The target is a helix-turn-helix transcriptional regulator from Desulfovibrionaceae. Its binding site spans several helices and adjoining loops, combining nonpolar side chains with polar and acidic ones.

Target sequence: MARNKEGKQPLCPLEYGLDIFNGKWKTRIICLLGASGTLRYKEIRDNLDGLTDAVLAATLRDMVNDRIVDRRQYNEIPPRVEYSLSEKGASAHKILRSICCWAVRYCPLPEESLPPCKKVGGCPL

The binder is a nanobody of 115 residues, which meets the target through its three variable loops, CDR1, CDR2 and CDR3.

Starting sequence: QLQLVESGGGLVQAGGSMRLSCAASRNIIVMLMGWHRQAPGKQRELVAKIYETSTDYADSVKGRFTISRDNTKNTVYLQMNSLKVEDTAVYYCAAQKMFRTSPYWGQGTQVTVSS

The predicted pose of the binder on its target:
Amino acid sequence: MARNKEGKQPLCPLEYGLDIFNGKWKTRIICLLGASGTLRYKEIRDNLDGLTDAVLAATLRDMVNDRIVDRRQYNEIPPRVEYSLSEKGASAHKILRSICCWAVRYCPLPEESLPPCKKVGGCPL
Amino acid sequence: QLQLVESGGGLVQAGGSMRLSCAASRNIIVMLMGWHRQAPGKQRELVAKIYETSTDYADSVKGRFTISRDNTKNTVYLQMNSLKVEDTAVYYCAAQKMFRTSPYWGQGTQVTVSS
Repeated sequence: MARNKEGKQPLCPLEYGLDIFNGKWKTRIICLLGASGTLRYKEIRDNLDGLTDAVLAATLRDMVNDRIVDRRQYNEIPPRVEYSLSEKGASAHKILRSICCWAVRYCPLPEESLPPCKKVGGCPL
Repeated sequence: QLQLVESGGGLVQAGGSMRLSCAASRNIIVMLMGWHRQAPGKQRELVAKIYETSTDYADSVKGRFTISRDNTKNTVYLQMNSLKVEDTAVYYCAAQKMFRTSPYWGQGTQVTVSS
């Protein structure tokens, strides 16, 4: 079993998976990258209200370390850095879309409150 | 603080064409962008929306209007062809971030179609 990030007891596969999505920002970053393919740091930040640079940088570092997000630096002046989902991250995104599709059936949100991906792109289930 | 500025409105003869532009103050790559309109005495209605490459249109404008975006210029366009007097309205640009419930709105641009 994989250990959680705090190095405590080994996690079962379910707990490992749930830990991948832990926190306020990881699932949102997965959804942003899944929708756009590739984003720069500022493009991620501009779409996440209430997120500080410190939290975003730490969250992206964690997601790169967990191999959910790929970070690629291009040799330009100034350097261009892009973020995208890895194969592991893309597979996690499919799970999140399934969770969202399941949840929308039970969540009493008015249509105007639904996120953009639900207003335009249909639920895959 | 996302700001949206519409331009390109004005007076046009029925049957004519017009292109509206909406310049955003920040990148719009993952936002739901849309055009709405409000005729005098009417409620604001959706005209067209675009998310990624997916587009959707009100039935009254299908085949005549085309929404598009240029992410490098942070700009959304509405190409309006075969204009009718009924298209006369103030046209508003709207942007909605993926995780927000309320869109940001522009100040609007007047489109007047004369017979």

Residues are numbered sequentially along each chain, without an antibody numbering scheme. The structures and outcomes that follow are all predictions, with no laboratory measurements behind them. Each round alters the running best, initially the starting design, and is compared with it.

## Round 1: E52L

Binder Glu52, in CDR2, rests against target Ala35 and is replaced by leucine. The predicted effect is positive, and the variant becomes the running best. Leu52 touches the same alanine, whose methyl group probably suits a hydrocarbon neighbor better than a carboxylate. Elsewhere, binder Arg26 and Asn27 gain contacts with target Asp46, while binder Thr101 loses touch with target Ser113.

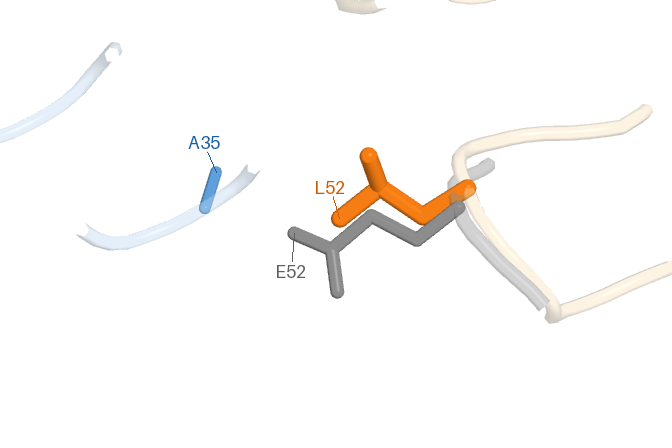
E52L beside target Ala35, with the old side chain in gray, the new one in orange and the target in blue. The close-ups each come from a single predicted structure, whose polar contacts are dashed; some don't hold up in repeat predictions, and the text doesn't count them.

## Round 2: F99E and Y104N

Two CDR3 residues change together. Phe99 lies against target Arg28, Cys31, Leu32 and Leu48, and Tyr104 hydrogen-bonds to target Asp49. The pair is predicted to be severely damaging and is discarded. No reliable binding arrangement emerges. A carboxylate among largely nonpolar neighbors could be costly, but this round cannot separate the two substitutions.

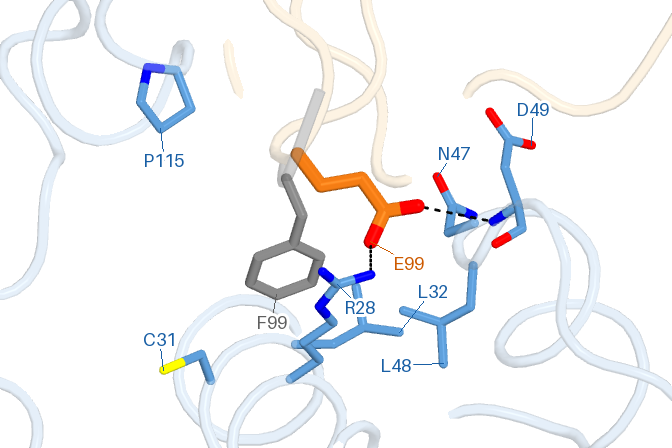
F99E among target residues including Arg28, Cys31, Leu32 and Leu48.

## Round 3: F99P

Proline now replaces binder Phe99, the ring that meets target Arg28, Cys31, Leu32 and Leu48. The predicted effect is strongly negative, so phenylalanine stays. Again the binder cannot be placed with confidence. Proline restricts the backbone and lacks an amide hydrogen, so it may distort CDR3 as well as remove the ring.

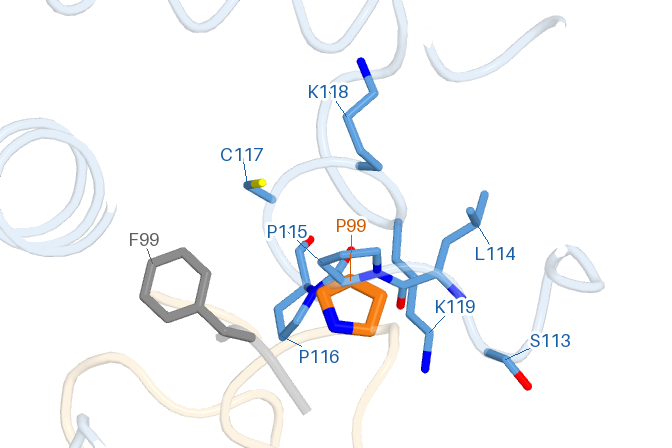
F99P superimposed on the earlier design's pose, with target residues Ser113 through Lys119.

## Round 4: Y104L

Leucine takes the place of binder Tyr104, a hydrogen-bonding partner of target Asp49. The substitution is predicted to be tolerated, and the running best is unchanged. Leu104 has no persistent target contact, which suggests that the tyrosine's bond is dispensable. It also makes F99E the likelier source of trouble in round 2.

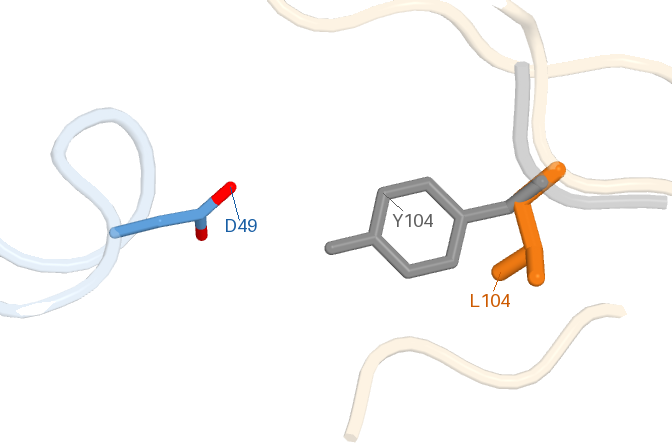
Y104L shown with target Asp49.

## Round 5: F99N

Binder Phe99, still against target Arg28, Cys31, Leu32 and Leu48, becomes asparagine. The predicted effect is neutral, and Phe99 is retained.

Asn99 keeps contact with Arg28 and Leu48 and hydrogen-bonds to the backbone of target Asp49. New hydrogen bonds also join binder Asn27 and Val30 to target Asn47, and binder Gln96 to target Leu114. These polar gains may offset the lost packing. An aromatic ring is evidently not required here.

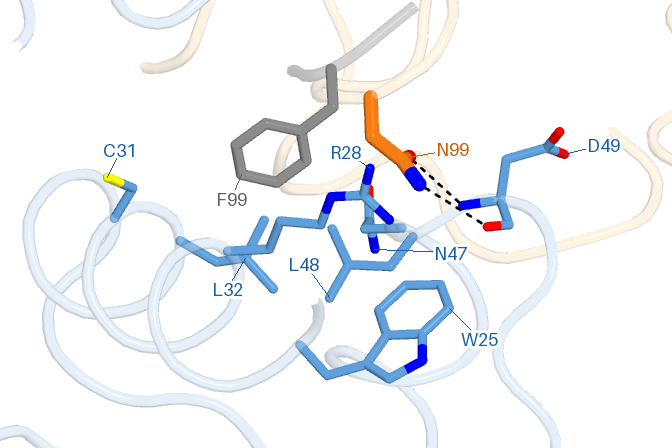
F99N with target residues including Arg28, Leu48 and Asp49.

## Round 6: M98E

Met98 in CDR3 sits against target Cys31 and Leu32. Changing it to glutamate is predicted to be highly damaging, and the variant is dropped. Glu98 keeps the Leu32 contact, loses Cys31 and reaches target Cys117, hydrogen-bonding to its backbone. That bond probably cannot repay the cost of stripping water from a charge in this nonpolar patch.

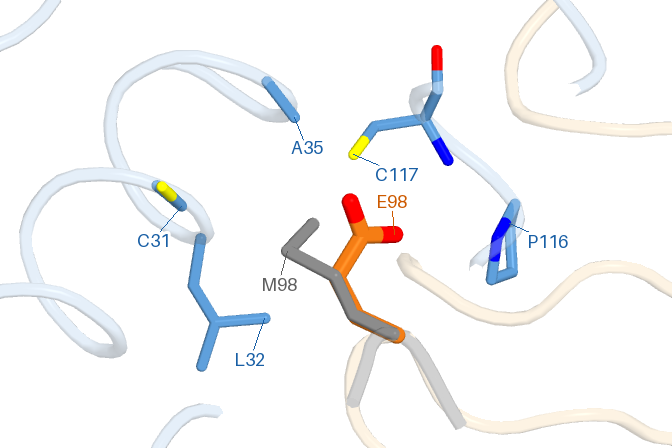
M98E near target Cys31, Leu32, Ala35, Pro116 and Cys117.

## Round 7: K97Y

Lys97 in CDR3 forms a salt bridge with target Asp49, touches Asn47 and hydrogen-bonds to the backbone of Asp46. Its replacement by tyrosine is predicted to be advantageous, and K97Y joins E52L in the running best.

Tyr97 lies along target Asn47, Leu48 and Asp49. Binder Asn27 and the Val30 backbone gain hydrogen bonds to Asn47, although binder Phe99 loses target Leu32. Broad packing by the ring, perhaps with a better seated CDR1, appears to outweigh the salt bridge.

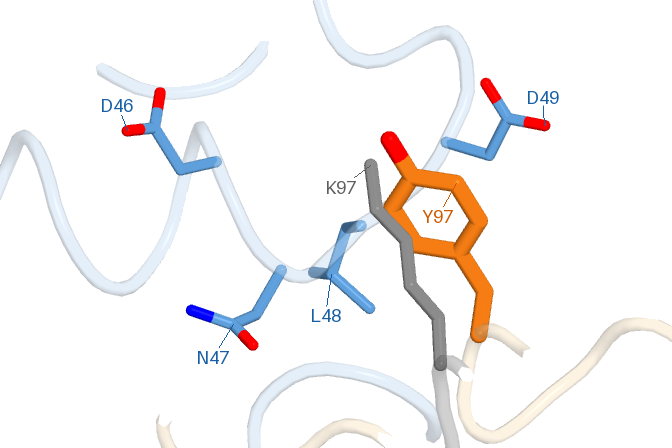
K97Y alongside target Asp46, Asn47, Leu48 and Asp49.

## Round 8: Q96R and Y97K

Gln96 in CDR3, presently without a stable target contact, becomes arginine, while Tyr97, which covers target Asn47 to Asp49, returns to lysine. The predicted effect is negative, and neither is kept.

Arg96 touches target Ser113 and hydrogen-bonds to the backbones of Glu112 and Leu114. Lys97 recovers its salt bridge, but the bond from binder Val30 to target Asn47 disappears. Undoing round 7 could explain the decline, leaving the arginine's own effect uncertain.

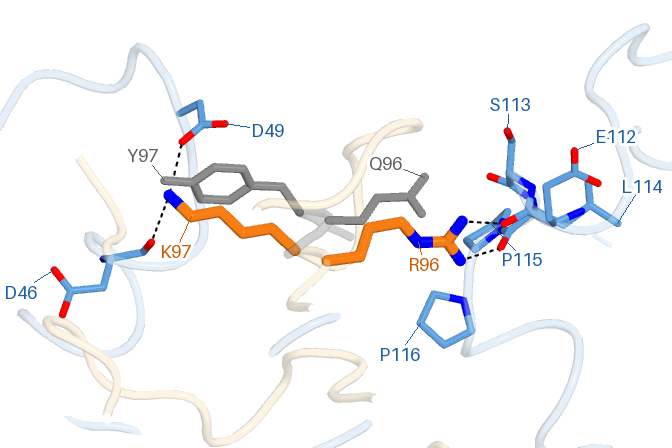
Q96R and Y97K with target Asp46, Asp49 and Glu112 through Pro116.

## Round 9: T101V

Thr101 in CDR3, again touching target Ser113, is exchanged for the similarly shaped valine. This is predicted to be tolerated, without displacing the running best. Val101 makes the same contact, so the threonine hydroxyl seems to contribute little.

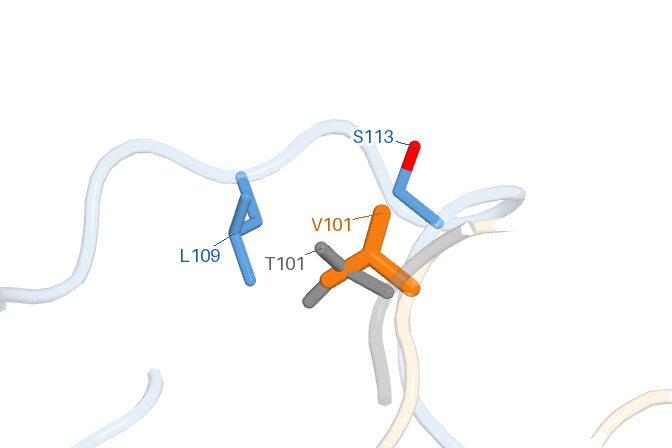
T101V near target Leu109 and Ser113.

## Round 10: L32M and Y97N

The binder's own Leu32, in CDR1 and without a lasting target contact, becomes methionine. Asparagine simultaneously replaces Tyr97, which rests on target Asn47, Leu48 and Asp49. Together they have a strongly negative predicted effect and are rejected.

Met32 reaches target Pro116, but Asn97 only grazes the target, and binder Val30 loses its bond to Asn47. Loss of the ring's packing is a plausible cause, though the methionine may share responsibility.

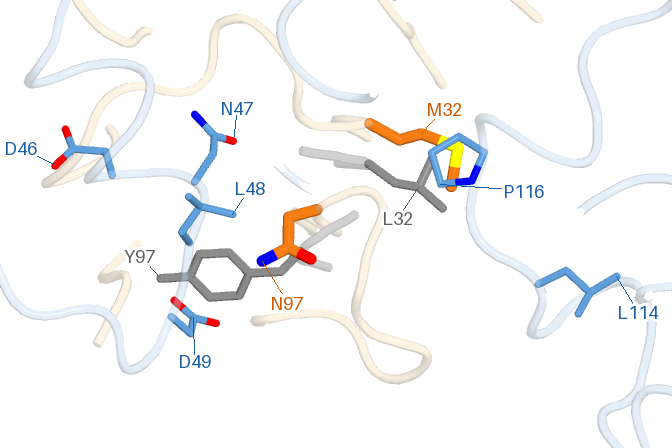
L32M and Y97N with target Asp46 through Asp49, Leu114 and Pro116.

## Round 11: V30M

Val30 in CDR1 nestles against target Leu32, Leu39 and Asn47, with its backbone hydrogen-bonded to Asn47. Methionine here is predicted to be severely damaging, so valine remains. No dependable complex is available to show new contacts. One reasonable inference is that the longer side chain does not fit where the loop approaches the target so closely.

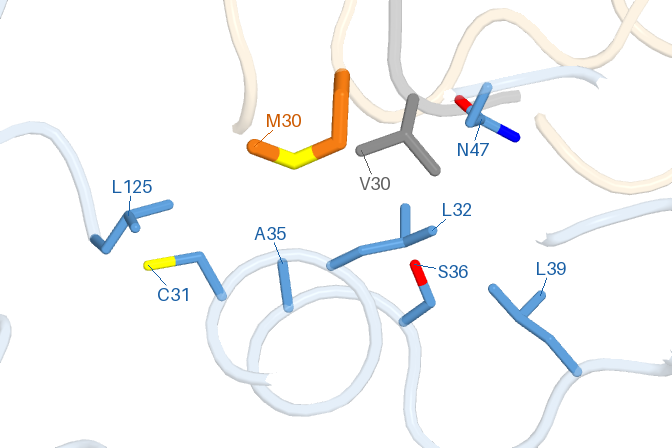
V30M among target residues including Leu32, Leu39 and Asn47.

## Round 12: Q96N

Binder Gln96, which has no consistent partner on the target, is shortened to asparagine. The predicted effect is strongly negative, and glutamine is kept. Asn96 touches target Pro116, while neighboring Tyr97 loses contact with target Leu48. A shift in CDR3 is possible, but these modest contact changes do not explain so large a decline.

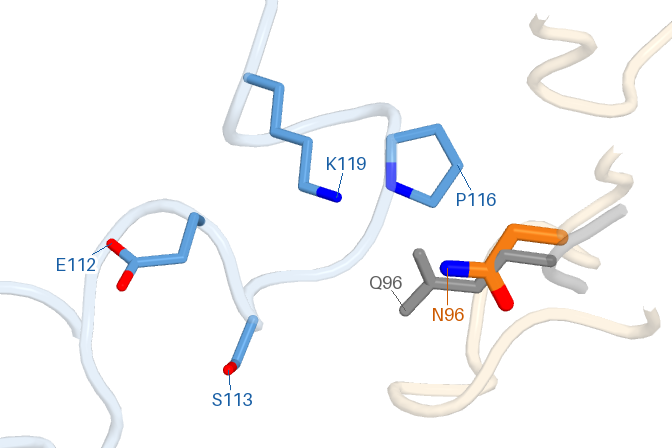
Q96N near target Glu112, Ser113, Pro116 and Lys119.

## Round 13: Y51F

Tyr51 in CDR2 leans on target Pro116, and phenylalanine removes only its hydroxyl. The predicted effect is neutral, leaving the running best as it is. Phe51 contacts Pro116 and target Val120, and binder Met98 gains target Cys117. The ring, more than the hydroxyl, appears to supply the interaction.

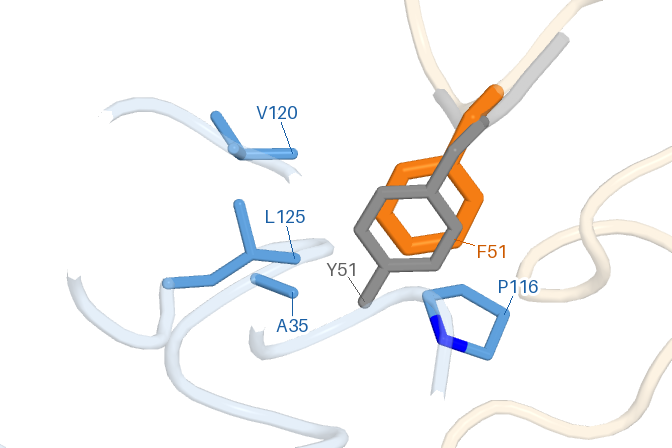
Y51F with target Ala35, Pro116, Val120 and Leu125.

## Round 14: Y104D

Aspartate replaces binder Tyr104, which hydrogen-bonds to target Asp49. The change is predicted to be tolerated but is not carried forward. Like leucine before it, Asp104 makes no sustained target contact. It probably lies far enough from Asp49 to avoid serious repulsion.

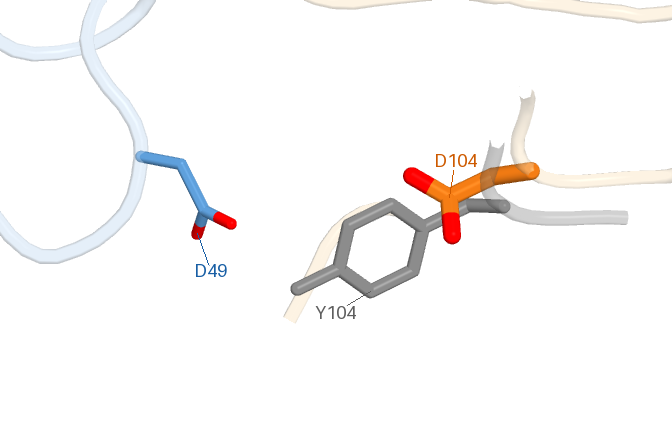
Y104D shown with target Asp49.

## Round 15: R100Y

Arg100 in CDR3 lies against target Asp49 and forms a salt bridge with it. Substituting tyrosine is predicted to be highly damaging, and arginine stays.

Tyr100 still touches Asp49 and hydrogen-bonds to its backbone and to target Arg28, while binder Met98 and Thr101 also gain contacts. These additions apparently cannot replace the charge pairing. With Lys97 already gone, Arg100 may be especially valuable as the remaining positive partner of Asp49.

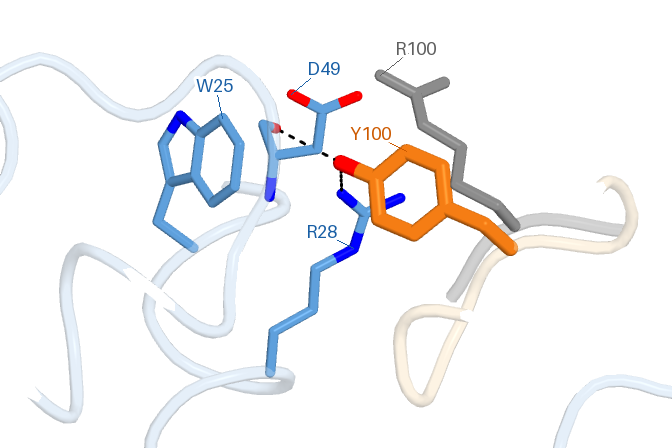
R100Y near target Trp25, Arg28 and Asp49.

## Round 16: I29V and Y97K

Ile29 in CDR1, which touches target Leu39, is trimmed to valine, and Tyr97, lying along target Asn47 to Asp49, reverts to lysine. The predicted effect is negative, so the pair is set aside.

Val29 preserves the Leu39 contact. As in round 8, Lys97 regains its salt bridge while binder Val30 loses its bond to Asn47. The repeated pattern points toward the lysine, although I29V is not tested alone.

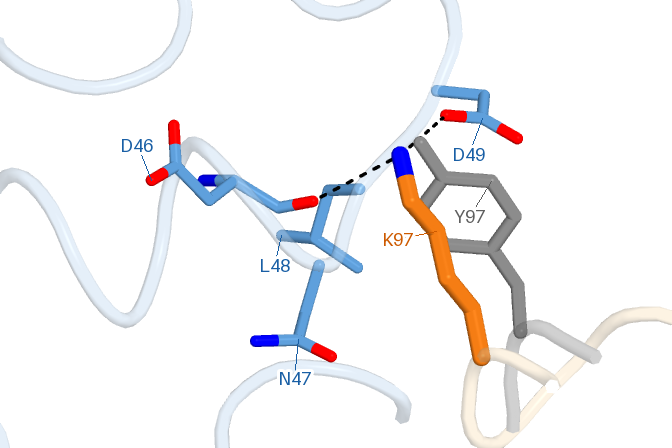
Y97K beside target Asp46, Asn47, Leu48 and Asp49.

## Round 17: K49Y and F99S

Binder Lys49 in CDR2, which only brushes target Lys119, becomes tyrosine. Phe99, now against target Arg28, Cys31 and Leu48, becomes serine. The combination is predicted to be severely damaging and is abandoned.

The binder has no trustworthy placement. Serine may be too small to provide either phenylalanine's packing or asparagine's alternative contacts, but the bulky new tyrosine could equally be responsible.

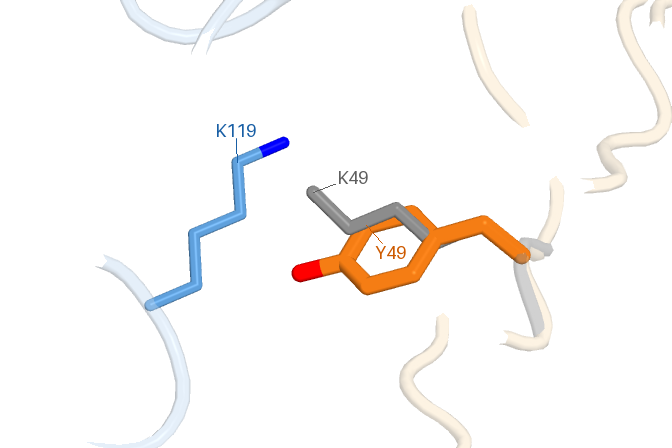
K49Y superimposed on the earlier design's pose, with target Lys119.

## Round 18: I28V and V30A

Two CDR1 side chains shrink. Ile28 makes only glancing contact with target Asn47, whereas Val30 touches target Leu32, Leu39 and Asn47 and bonds to Asn47 through its backbone. The pair is predicted to be advantageous, and both enter the running best.

Val28 remains marginal to the interface. Ala30 gives up the leucines but keeps its packing and backbone bond with Asn47. A smaller residue may let the loop settle more comfortably, consistent with V30M, though neither substitution can be credited separately.

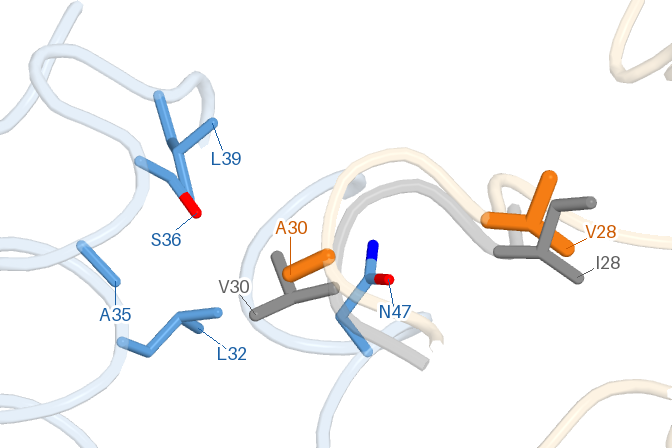
I28V and V30A with target Leu32, Ala35, Ser36, Leu39 and Asn47.

## The resulting design

The best design overall carries I28V, V30A, E52L and K97Y. Their combined predicted effect relative to the start is strongly positive, and the interface is modelled with confidence.

Final sequence: QLQLVESGGGLVQAGGSMRLSCAASRNVIAMLMGWHRQAPGKQRELVAKIYLTSTDYADSVKGRFTISRDNTKNTVYLQMNSLKVEDTAVYYCAAQYMFRTSPYWGQGTQVTVSS

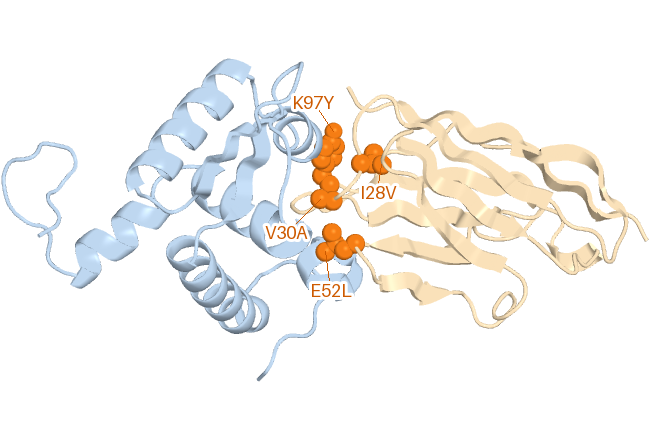
The final complex, with the target in pale blue, the binder in pale orange and side chains that differ from the start as orange spheres.

## What this target wants

The predictions favor a binder that engages target Asp46 to Asp49 with both CDR1 and CDR3. In CDR1, Arg26 pairs with Asp46, while Asn27 and the backbone at positions 29 and 30 hydrogen-bond to Asn47. Alanine at 30 is favored together with valine at 28. In CDR3, the preference is for a tyrosine ring at 97 along this stretch and a positive arginine at 100 against Asp49.

Nonpolar side chains suit the rest of the site: binder Met98 on target Cys31, Leu32 and Cys117, binder Leu52 on target Ala35, and tyrosine or phenylalanine at 51 on target Pro116 and Val120. Binder position 99 accepts phenylalanine or asparagine, and positions 101 and 104 tolerate the replacements tried.

The predictions argue against methionine at binder position 30, asparagine at 96, glutamate at 98, proline at 99 and tyrosine at 100. Glutamate and serine at 99 are suspect, though seen only in paired substitutions. Added hydrogen bonds are a poor guide to predicted binding when they come with a charge in a nonpolar patch or the loss of the Arg100 salt bridge.